# Mutating a nanobody against a LysR family regulator

The target is a LysR family transcriptional regulator from Holdemanella, possibly just one domain of it.

Target sequence: MNLTKYDVFFKVLETKTISQAAKELGYSQSAVSQTIKSLEEELEATLFIRQKSGVILSKDGHAYLPYLKSVQASLANLRTKKQEMKGLDQAILRIGTFTSISRHLLPSLMKEFIEMYNLNCIKVNIQILNNNY

The site combines helices and strands, with hydrophobic side chains lying among charged ones. Our binder is a 119-residue nanobody with three variable loops, CDR1 to CDR3.

Starting sequence: QVQLQESGGGLVQSGGSLRLSCAASRNYVISGIVGWYRQAPGNQRELVASIDLFDRTKYVDSVKGRFTISRDIAENTVYLQMNSLNPEDTAVYYCKGELLDDDKLDDYWGKGTQVTVSS

Modelled complex:
């Protein structure tokens, strides 16, 4: 997913400078600065105070912080769901089984599992477990 | 002028619990890392726990699993929940925090609160 203005806000908060945030995000400093300004215009508040060595979060920034954290957490959940849906298509399934189970039951169980979840790209790694070990 | 004020100390029996509070005065916002430190008589002051703006926490090994640091941004307060206390936890506990006053961010210490754990 594309980076959002909230990703930019939290990167600036973490790095405490526009320049380091830009470097870590792969953006120009002006793009980072304009993204922060856009968020500040939307909230009608100044979020960061410029210092000689970088930026610090303002009092208004602190007031908004719990709500910005909530938005960022929801975005993280959405991204996680996207990866889960993508992961089911490309999962490596590792199954430990005994020889008799793998020959008689596992093929039909695997077929049913793949059909039930509409999985197209699963690698299956079957390992024969030996009780003599 | 008191910028940080600890409370919640006292006398407690071994195995008991206390919750310490560290509140910033209304003119300051707890803006950065806040730490709890302790100093037993004859010892150096040591970091016990810290929390940052991202709620990332650190603990000294001797308190892991027993102490929990947390913050309440709306109340401008940081807490240290101390469980399963033992006599070795006896100390004066200090809060140190990065506080914002208008445009300036500085470090401040509280005055300390005594915690005494009896055997």
């Amino acid at each position: 997913m594309n980076l959002t203005k909230y990703d930019v806000f939290f990167k600036v908060l973490e790095t405490k400078t526009i320049s380091q945030a830009a470097k870590e995000l792969g953006y120009s400093q002006s793009a980072v600065s304009q993204t922060i300004k856009s968020l500040e215009e939307e909230l009608e508040a100044t979020l960061f105070i410029r210092q000689k060595s970088g930026v610090i979060l303002s009092k208004d920034g602190h007031a908004y912080l719990p709500y910005l954290k909530s938005v960022q957490a929801s975005l993280a959940n959405l991204r996680t769901k996207k990866q889960e849906m993508k992961g089911l298509d490309q999962a490596i399934l590792r199954i430990g089984t005994f020889t008799s189970i793998s020959r008689h039951l596992l093929p039909s169980l695997m077929k049913e599992f793949i059909e039930m979840y509409n999985l197209n790209c699963i690698k299956v790694n079957i390992q024969i477990l030996n009780n003599n070990y | 002028q008191v910028q940080l004020q600890e409370s919640g100390g006292g006398l407690v029996q071994s195995g008991g619990s206390l919750r310490l509070s560290c509140a910033a005065s209304r003119n300051y916002v707890i803006s950065g890392i806040v730490g709890w430190y302790r100093q037993a008589p004859g010892n150096q002051r040591e970091l016990v726990a810290s929390i940052d703006l991202f709620d990332r926490t650190k603990y000294v090994d001797s308190v892991k699993g027993r102490f929990t640091i947390s913050r309440d941004i709306a109340e401008n307060t940081v807490y240290l929940q101390m469980n399963s206390l033992n006599p070795e936890d006896t100390a004066v506990y200090y809060c140190k925090g990065e506080l914002l006053d208008d445009d300036k961010l500085d470090d401040y210490w509280g005055k300390g609160t005594q915690v005494t754990v009896s055997s």

Every structure and every effect on binding here is computed rather than measured. Numbering is sequential along each chain, and residues are the binder's unless marked as the target's. Each variant is made from the best design so far, the parent, and replaces it only by improving on it.

## 1. Phe54→Ser

Phe54 in CDR2 rests against target Phe10, Leu13 and Glu14. Is serine a gain, a loss or a wash?

Result: A large predicted loss. No reliable pose emerges, probably because a small polar side chain cannot cover this mostly hydrophobic patch.

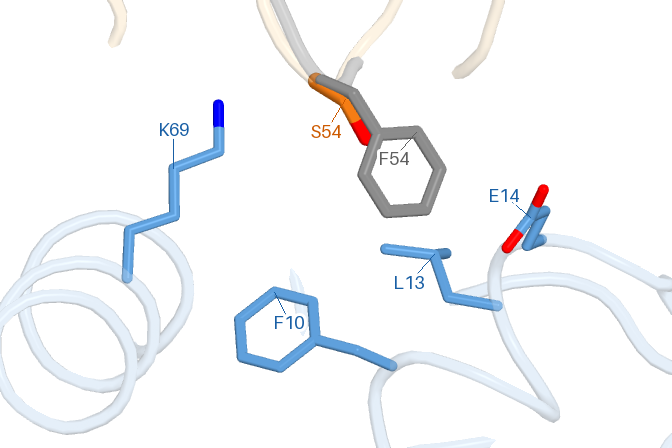
Phe54→Ser laid onto the parent's pose near target Phe10, Leu13 and Glu14, with the old side chain gray, the new orange and target residues blue. Dashes in these pictures mark polar contacts in a single prediction; the discussion ignores those that don't recur across predictions.

## 2. Ser31→Gly/Leu100→Phe

Ser31 in CDR1 touches and hydrogen-bonds to target His62, while Leu100 in CDR3 meets target Ser58 and Lys59. How does this variant compare with its parent?

Result: It is predicted to bind far more weakly, with no dependable placement. Either the missing hydroxyl or the bulkier ring could be responsible.

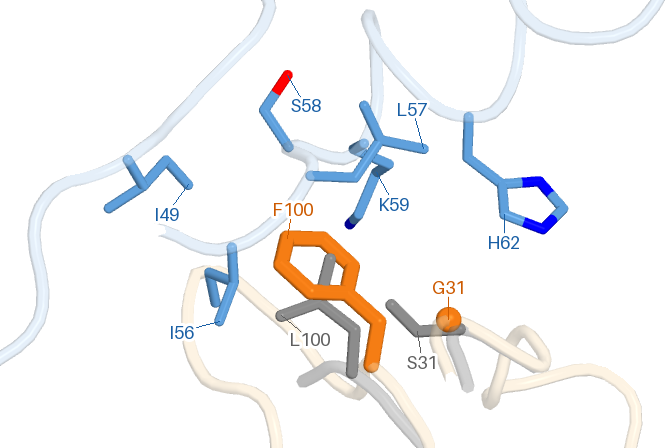
Ser31→Gly/Leu100→Phe near target Ser58, Lys59 and His62.

## 3. Leu53→Val/Asp55→Glu

In CDR2, Leu53 touches target His62, and its backbone hydrogen-bonds to target Lys69, Asp55's salt-bridge partner. Say we shorten one and lengthen the other: what happens?

Result: Predicted binding falls sharply, and the pose becomes uncertain. Both mutations conserve chemistry, so shape or reach probably matters at one or both positions.

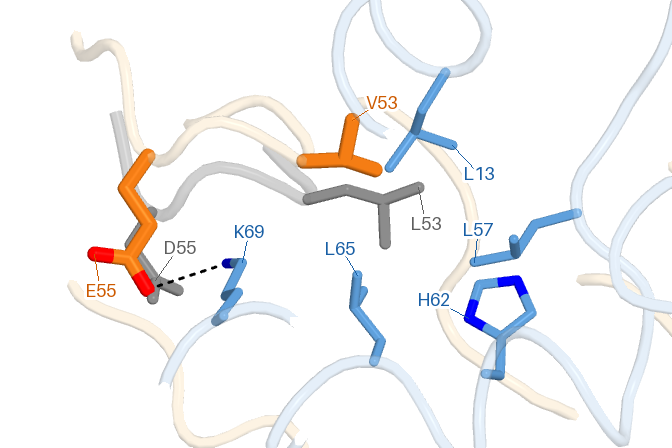
Leu53→Val/Asp55→Glu near target Leu57, His62, Leu65 and Lys69.

## 4. Val29→Ile/Phe54→Leu/Asp107→Glu

Val29 in CDR1 lies against target Lys59 and His62, Phe54 covers the patch around target Phe10, and Asp107 in CDR3 has no steady partner. Does the variant attach better?

Result: Yes, in the prediction, and it becomes the parent. Ile29 and Leu54 keep their predecessors' contacts, and Glu107 gains none. Target Lys59 loses its contacts with Asn27, Leu100 and Asp102, including a salt bridge. The contacts do not explain the gain, and no mutation can be credited alone.

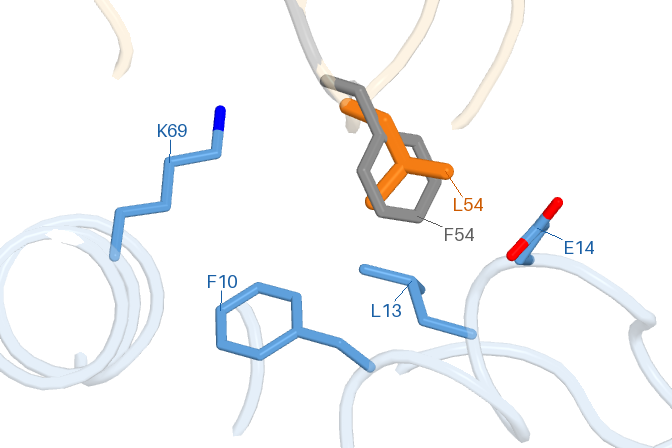
Phe54→Leu beside target Phe10, Leu13 and Glu14.

## 5. Leu54→Glu

Leu54 now covers target Phe10, Leu13 and Glu14. Does glutamate tend to improve or spoil binding?

Result: It badly spoils predicted binding, leaving no trustworthy pose. A carboxylate is probably costly to bury here, and target Glu14 may repel it.

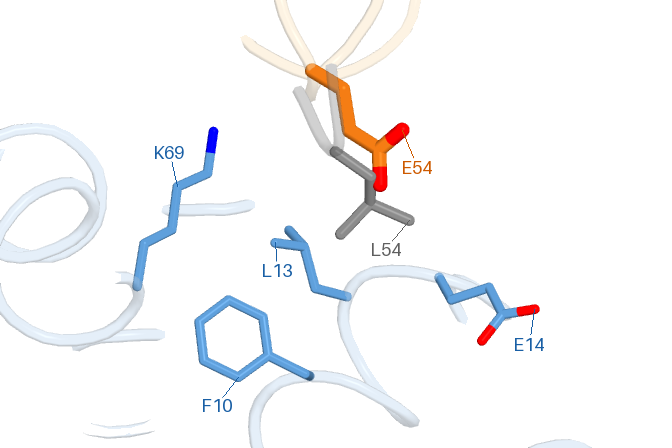
Leu54→Glu beside target Phe10, Leu13 and Glu14.

## 6. Ile33→Val/Glu98→Pro

Neither Ile33 in CDR1 nor Glu98 in CDR3 steadily touches the target. Gain, loss or wash?

Result: A large predicted gain, and both are carried forward. Neither new residue makes steady contact, but Leu53 trades target His62 for target Leu57 and Leu65. One or both mutations may reshape the loops, seating Leu53 in more hydrophobic surroundings.

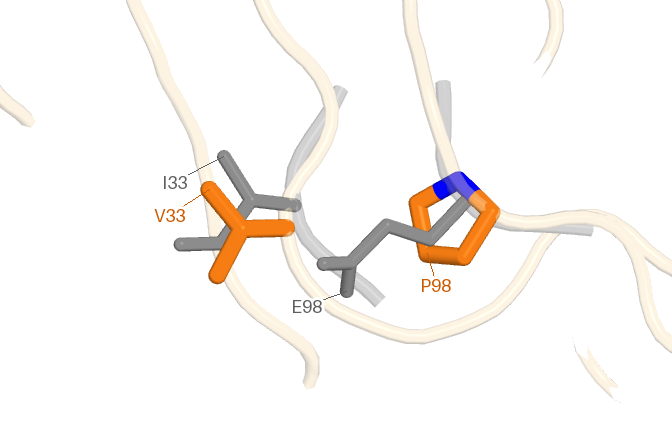
Ile33→Val/Glu98→Pro, with no target residue close enough to draw.

## 7. Leu54→Arg/Asp102→Glu/Leu105→Gly

Leu54 covers its patch, while in CDR3 Asp102 grazes target Ile49 and Leu105 leans on target Ile56. How does this variant compare?

Result: Its computed binding is far weaker, with no settled pose. Arginine plausibly suits the patch poorly, as serine and glutamate do, though removing Leu105's side chain may also hurt.

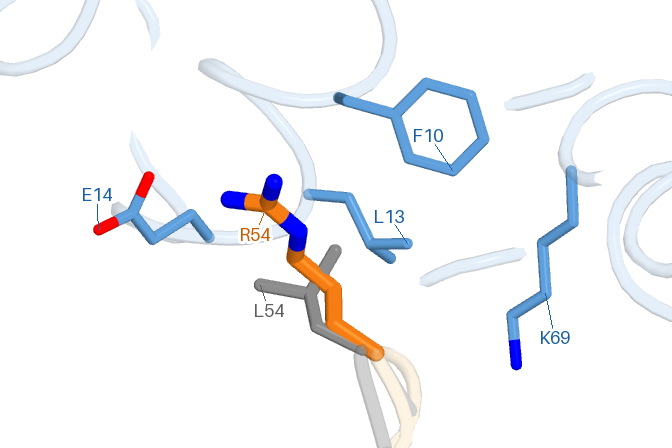
Leu54→Arg laid onto the parent's pose near target Phe10, Leu13 and Glu14.

## 8. Leu100→Gln/Asp103→Ala

Leu100 touches target Ser58. Asp103, also in CDR3, lies against target Ile49 and makes a backbone hydrogen bond to target Gln51. Suppose we replace both: does binding change?

Result: Yes, a large predicted loss. Gln100 hydrogen-bonds to target His62 and the backbone of target Leu57, while Ala103 retains only target Ile49. Leu53 slips from target Leu57 back to target His62. The new hydrogen bonds may not repay the cost of burying an amide, but the two mutations cannot be separated.

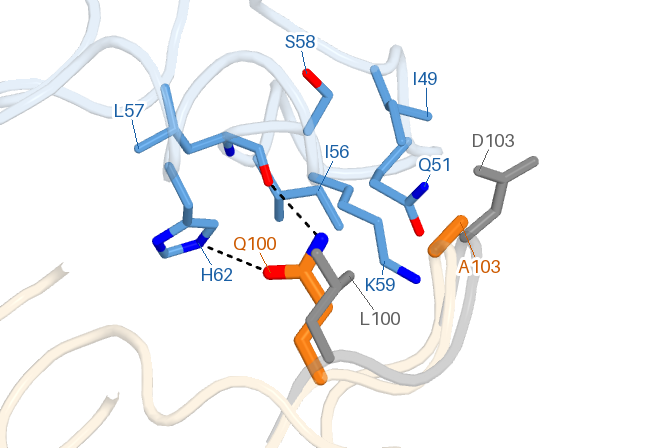
Leu100→Gln/Asp103→Ala near target Ile49, Gln51, Leu57 and His62.

## 9. Asp101→Lys

Asp101 in CDR3 has no lasting target contact. Does the binder attach better with this charge reversed?

Result: Yes, it is predicted to, and Lys101 joins the parent. The lysine finds no steady partner, and Asp103 loses its backbone bond to target Gln51. Contacts offer no explanation; loop shape or overall charge might.

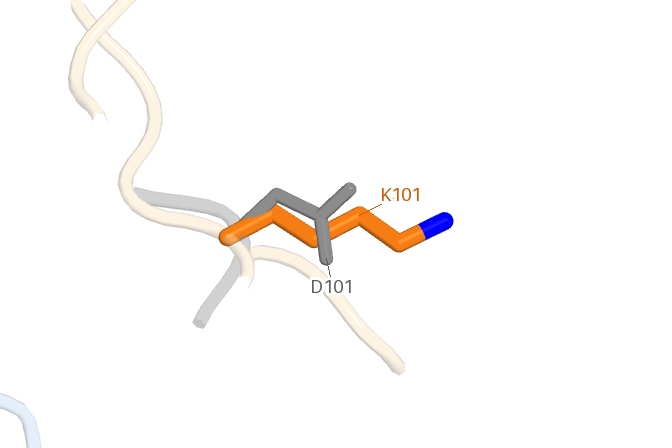
Asp101→Lys, with no target residue near enough to show.

## 10. Ser31→Thr/Leu105→Tyr

Ser31 hydrogen-bonds to target His62, and Leu105 meets target Ile56. Do larger side chains improve or spoil binding?

Result: They spoil predicted binding. Both keep the same contacts, so the cause is unclear, though the extra bulk may fit less well at either position.

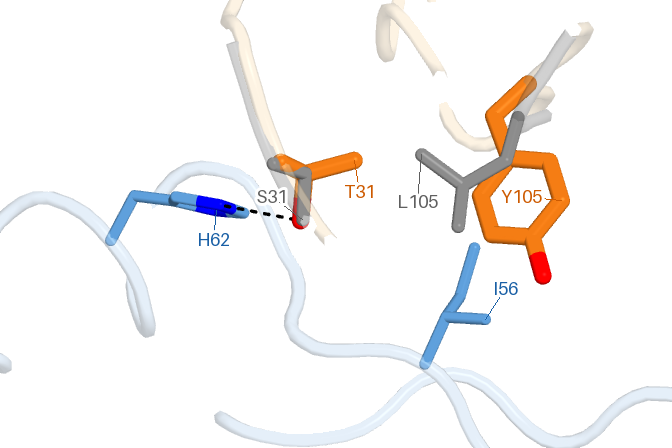
Ser31→Thr/Leu105→Tyr with target Ile56 and His62.

## 11. Leu100→Tyr

In this parent, Leu100 touches target Ser58 and Lys59. Is tyrosine a gain, a loss or a wash?

Result: A predicted loss. Tyr100 keeps those partners, reaches target Ile56 and His62, and hydrogen-bonds to the backbone of target Lys59. Asp103 regains its bond to target Gln51, but Leu53 loses target Leu57. The ring may win its contacts at the expense of neighboring packing.

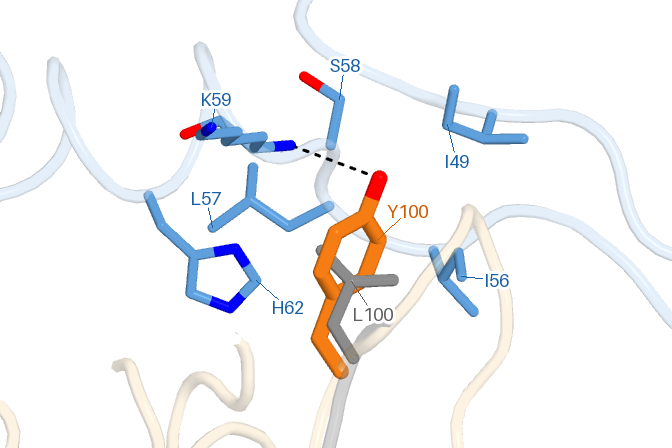
Leu100→Tyr among target Ile56, Ser58, Lys59 and His62.

## 12. Leu53→Phe/Arg56→His

Leu53 now nestles among target Leu13, Leu57 and Leu65, while Arg56 in CDR2 forms a salt bridge with target Glu14. How does this variant compare?

Result: Modelled binding is far weaker. Phe53 keeps its partners and adds target His62, but His56 makes no steady contact. Ser31 loses its packing against target His62, and Leu54 loses target Leu13, suggesting that the ring crowds its neighbors. The lost bridge could also contribute.

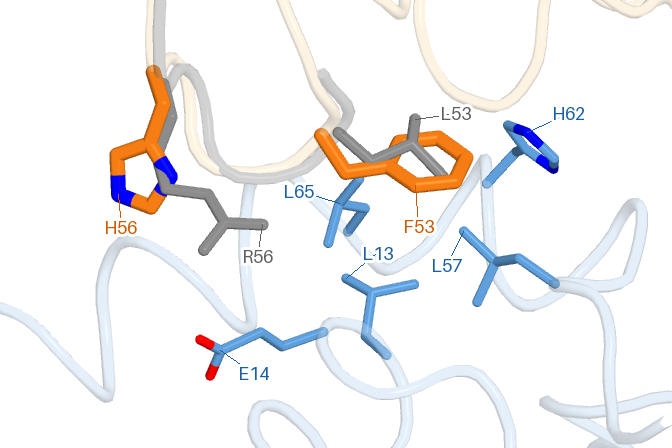
Leu53→Phe/Arg56→His near target Leu13, Glu14, Leu57 and Leu65.

## 13. Ser31→Gly/Leu53→His

Ser31 holds target His62, and Leu53 sits among the target's leucines. Say we introduce both mutations: gain, loss or no real change?

Result: A large predicted loss, without a convincing pose. Histidine may be too polar for the leucine cluster, and glycine cannot supply serine's side-chain hydrogen bond.

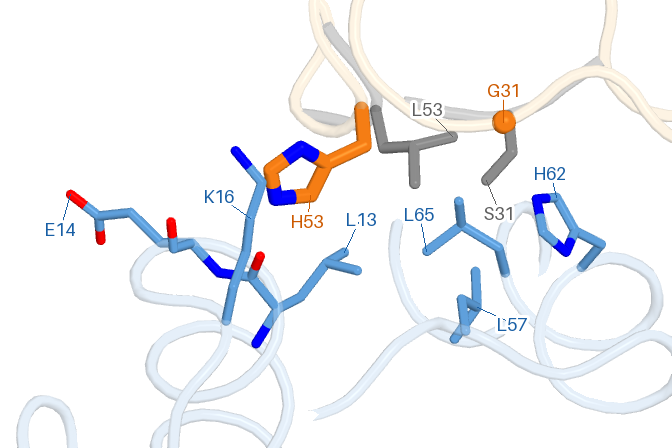
Ser31→Gly/Leu53→His laid onto the parent's pose near target Leu13, Leu57, His62 and Leu65.

## 14. Asp55→Ile

Asp55 pairs with target Lys69. Does the binder attach better with isoleucine?

Result: No, it is predicted to attach less well. Ile55 only brushes the lysine, which suggests that the salt bridge is useful.

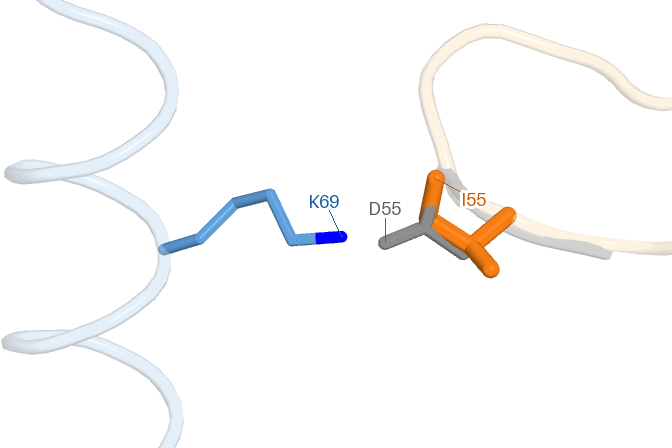
Asp55→Ile beside target Lys69.

## 15. Ile29→Val/Leu53→Asp/Leu54→Phe

Ile29 meets target Lys59 and His62, Leu53 the leucine cluster, and Leu54 the patch around target Phe10. Do two reversions and an aspartate improve or spoil binding?

Result: They severely spoil predicted binding. Val29 and Phe54 keep the same partners, while Asp53 retains the backbone bond to target Lys69 but loses the leucines. That lost packing is the likeliest cause, although the reversions may share the blame.

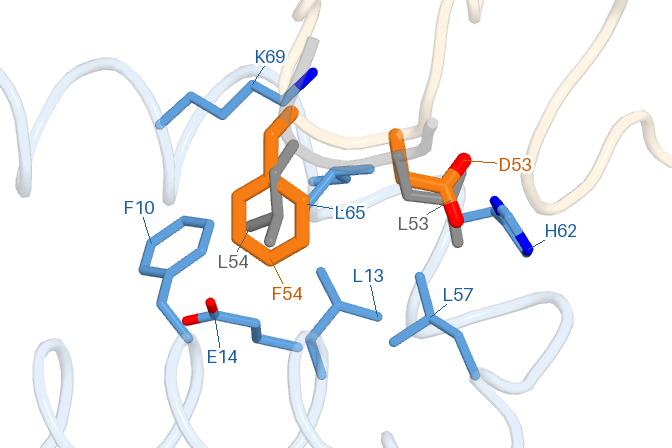
Leu53→Asp/Leu54→Phe near target Phe10, Leu13, Leu57 and Leu65.

## 16. Asp103→Glu

Asp103 rests against target Ile49. Is a longer acid a gain, a loss or a wash?

Result: A predicted wash, so the parent stays. Glu103 keeps that contact and restores the backbone bond to target Gln51, while Ser31 loses its packing against target His62. Either acid seems to fit.

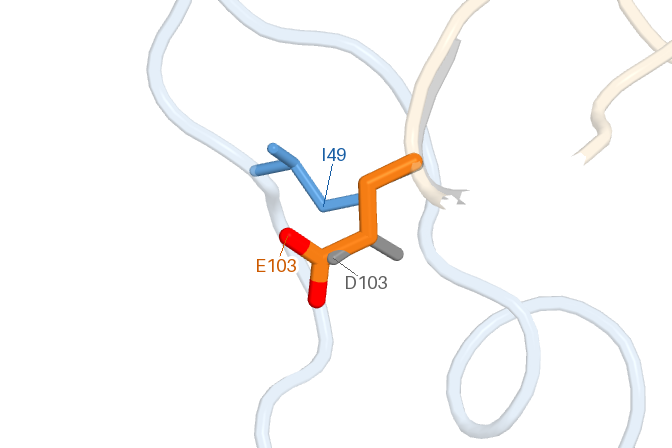
Asp103→Glu beside target Ile49.

## 17. Ile30→Leu/Arg56→His

Ile30 in CDR1 skims target His62, and Arg56 pairs with target Glu14. How does this variant compare?

Result: It is predicted to bind about as well as the parent, which stays. Leu30 remains marginal, and His56 loses the salt bridge. Unless Leu30 compensates, that bridge appears dispensable, pointing to Phe53 as the main problem in variant 12.

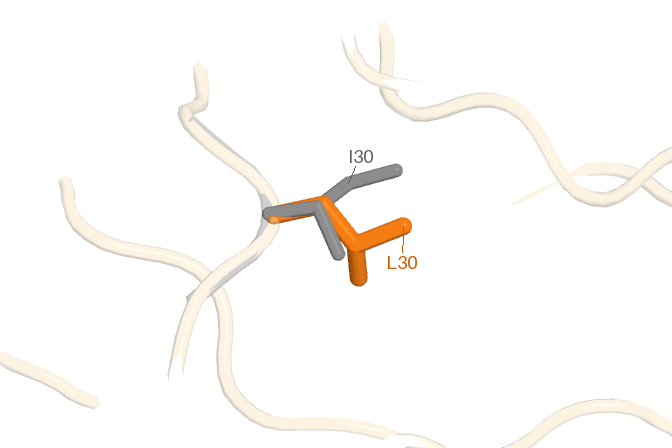
Ile30→Leu, with no target residue close enough to draw.

## 18. Thr57→Ala

Thr57 in CDR2 has no steady target partner. Suppose we trim it to alanine: does binding change?

Result: No real change is predicted, and the parent stays. Ala57 also makes no steady contact, so this side chain probably contributes little.

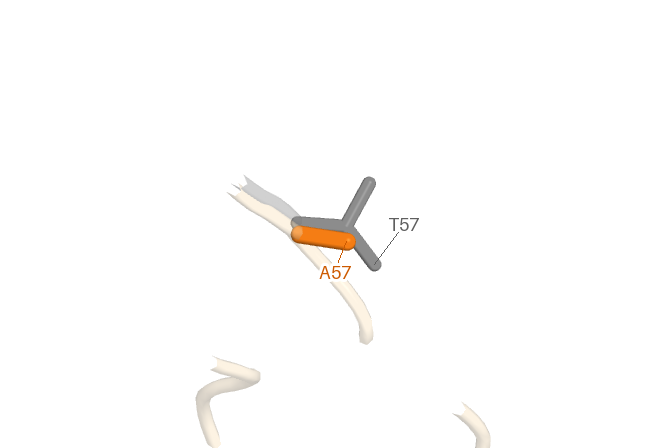
Thr57→Ala, with no target residue near enough to show.

## The best design and what the predictions favor

The best design is variant 9, carrying Val29→Ile/Ile33→Val/Phe54→Leu/Glu98→Pro/Asp101→Lys/Asp107→Glu. Its predicted binding is far better than the starting design's, and its interface is modelled with confidence.

Final sequence: QVQLQESGGGLVQSGGSLRLSCAASRNYIISGVVGWYRQAPGNQRELVASIDLLDRTKYVDSVKGRFTISRDIAENTVYLQMNSLNPEDTAVYYCKGPLLKDDKLDEYWGKGTQVTVSS

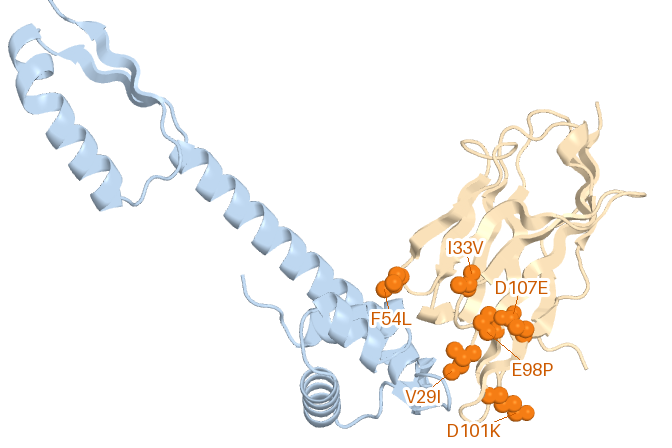
The final complex, with the target pale blue, the binder pale orange and side chains that differ from the start as orange spheres.

The predictions favor a hydrophobic center in CDR2. Leu53 fits among target Leu13, Leu57 and Leu65, and every variant replacing it fares far worse, though always alongside other mutations. Position 54 accepts leucine or phenylalanine against target Phe10, Leu13 and Glu14; small polar or charged residues are best avoided there. Next door, Asp55's salt bridge to target Lys69 seems to matter more than Arg56's to target Glu14.

Around this center, the favored design places Ile29 and the small hydroxyl-bearing Ser31 at target His62, framework Ile73 at target Leu65 and Pro66, Leu100 at target Ser58 and Lys59, an acid at 103 against target Ile49, and Leu105 at target Ile56. Variants adding bulk at 31, 100 or 105 fare worse, even when contacts increase. Val33, Pro98 and Lys101 are worth keeping despite making no steady contact: the predictions appear to favor well-fitted aliphatic side chains at the interface, with indirect help from the loops behind them.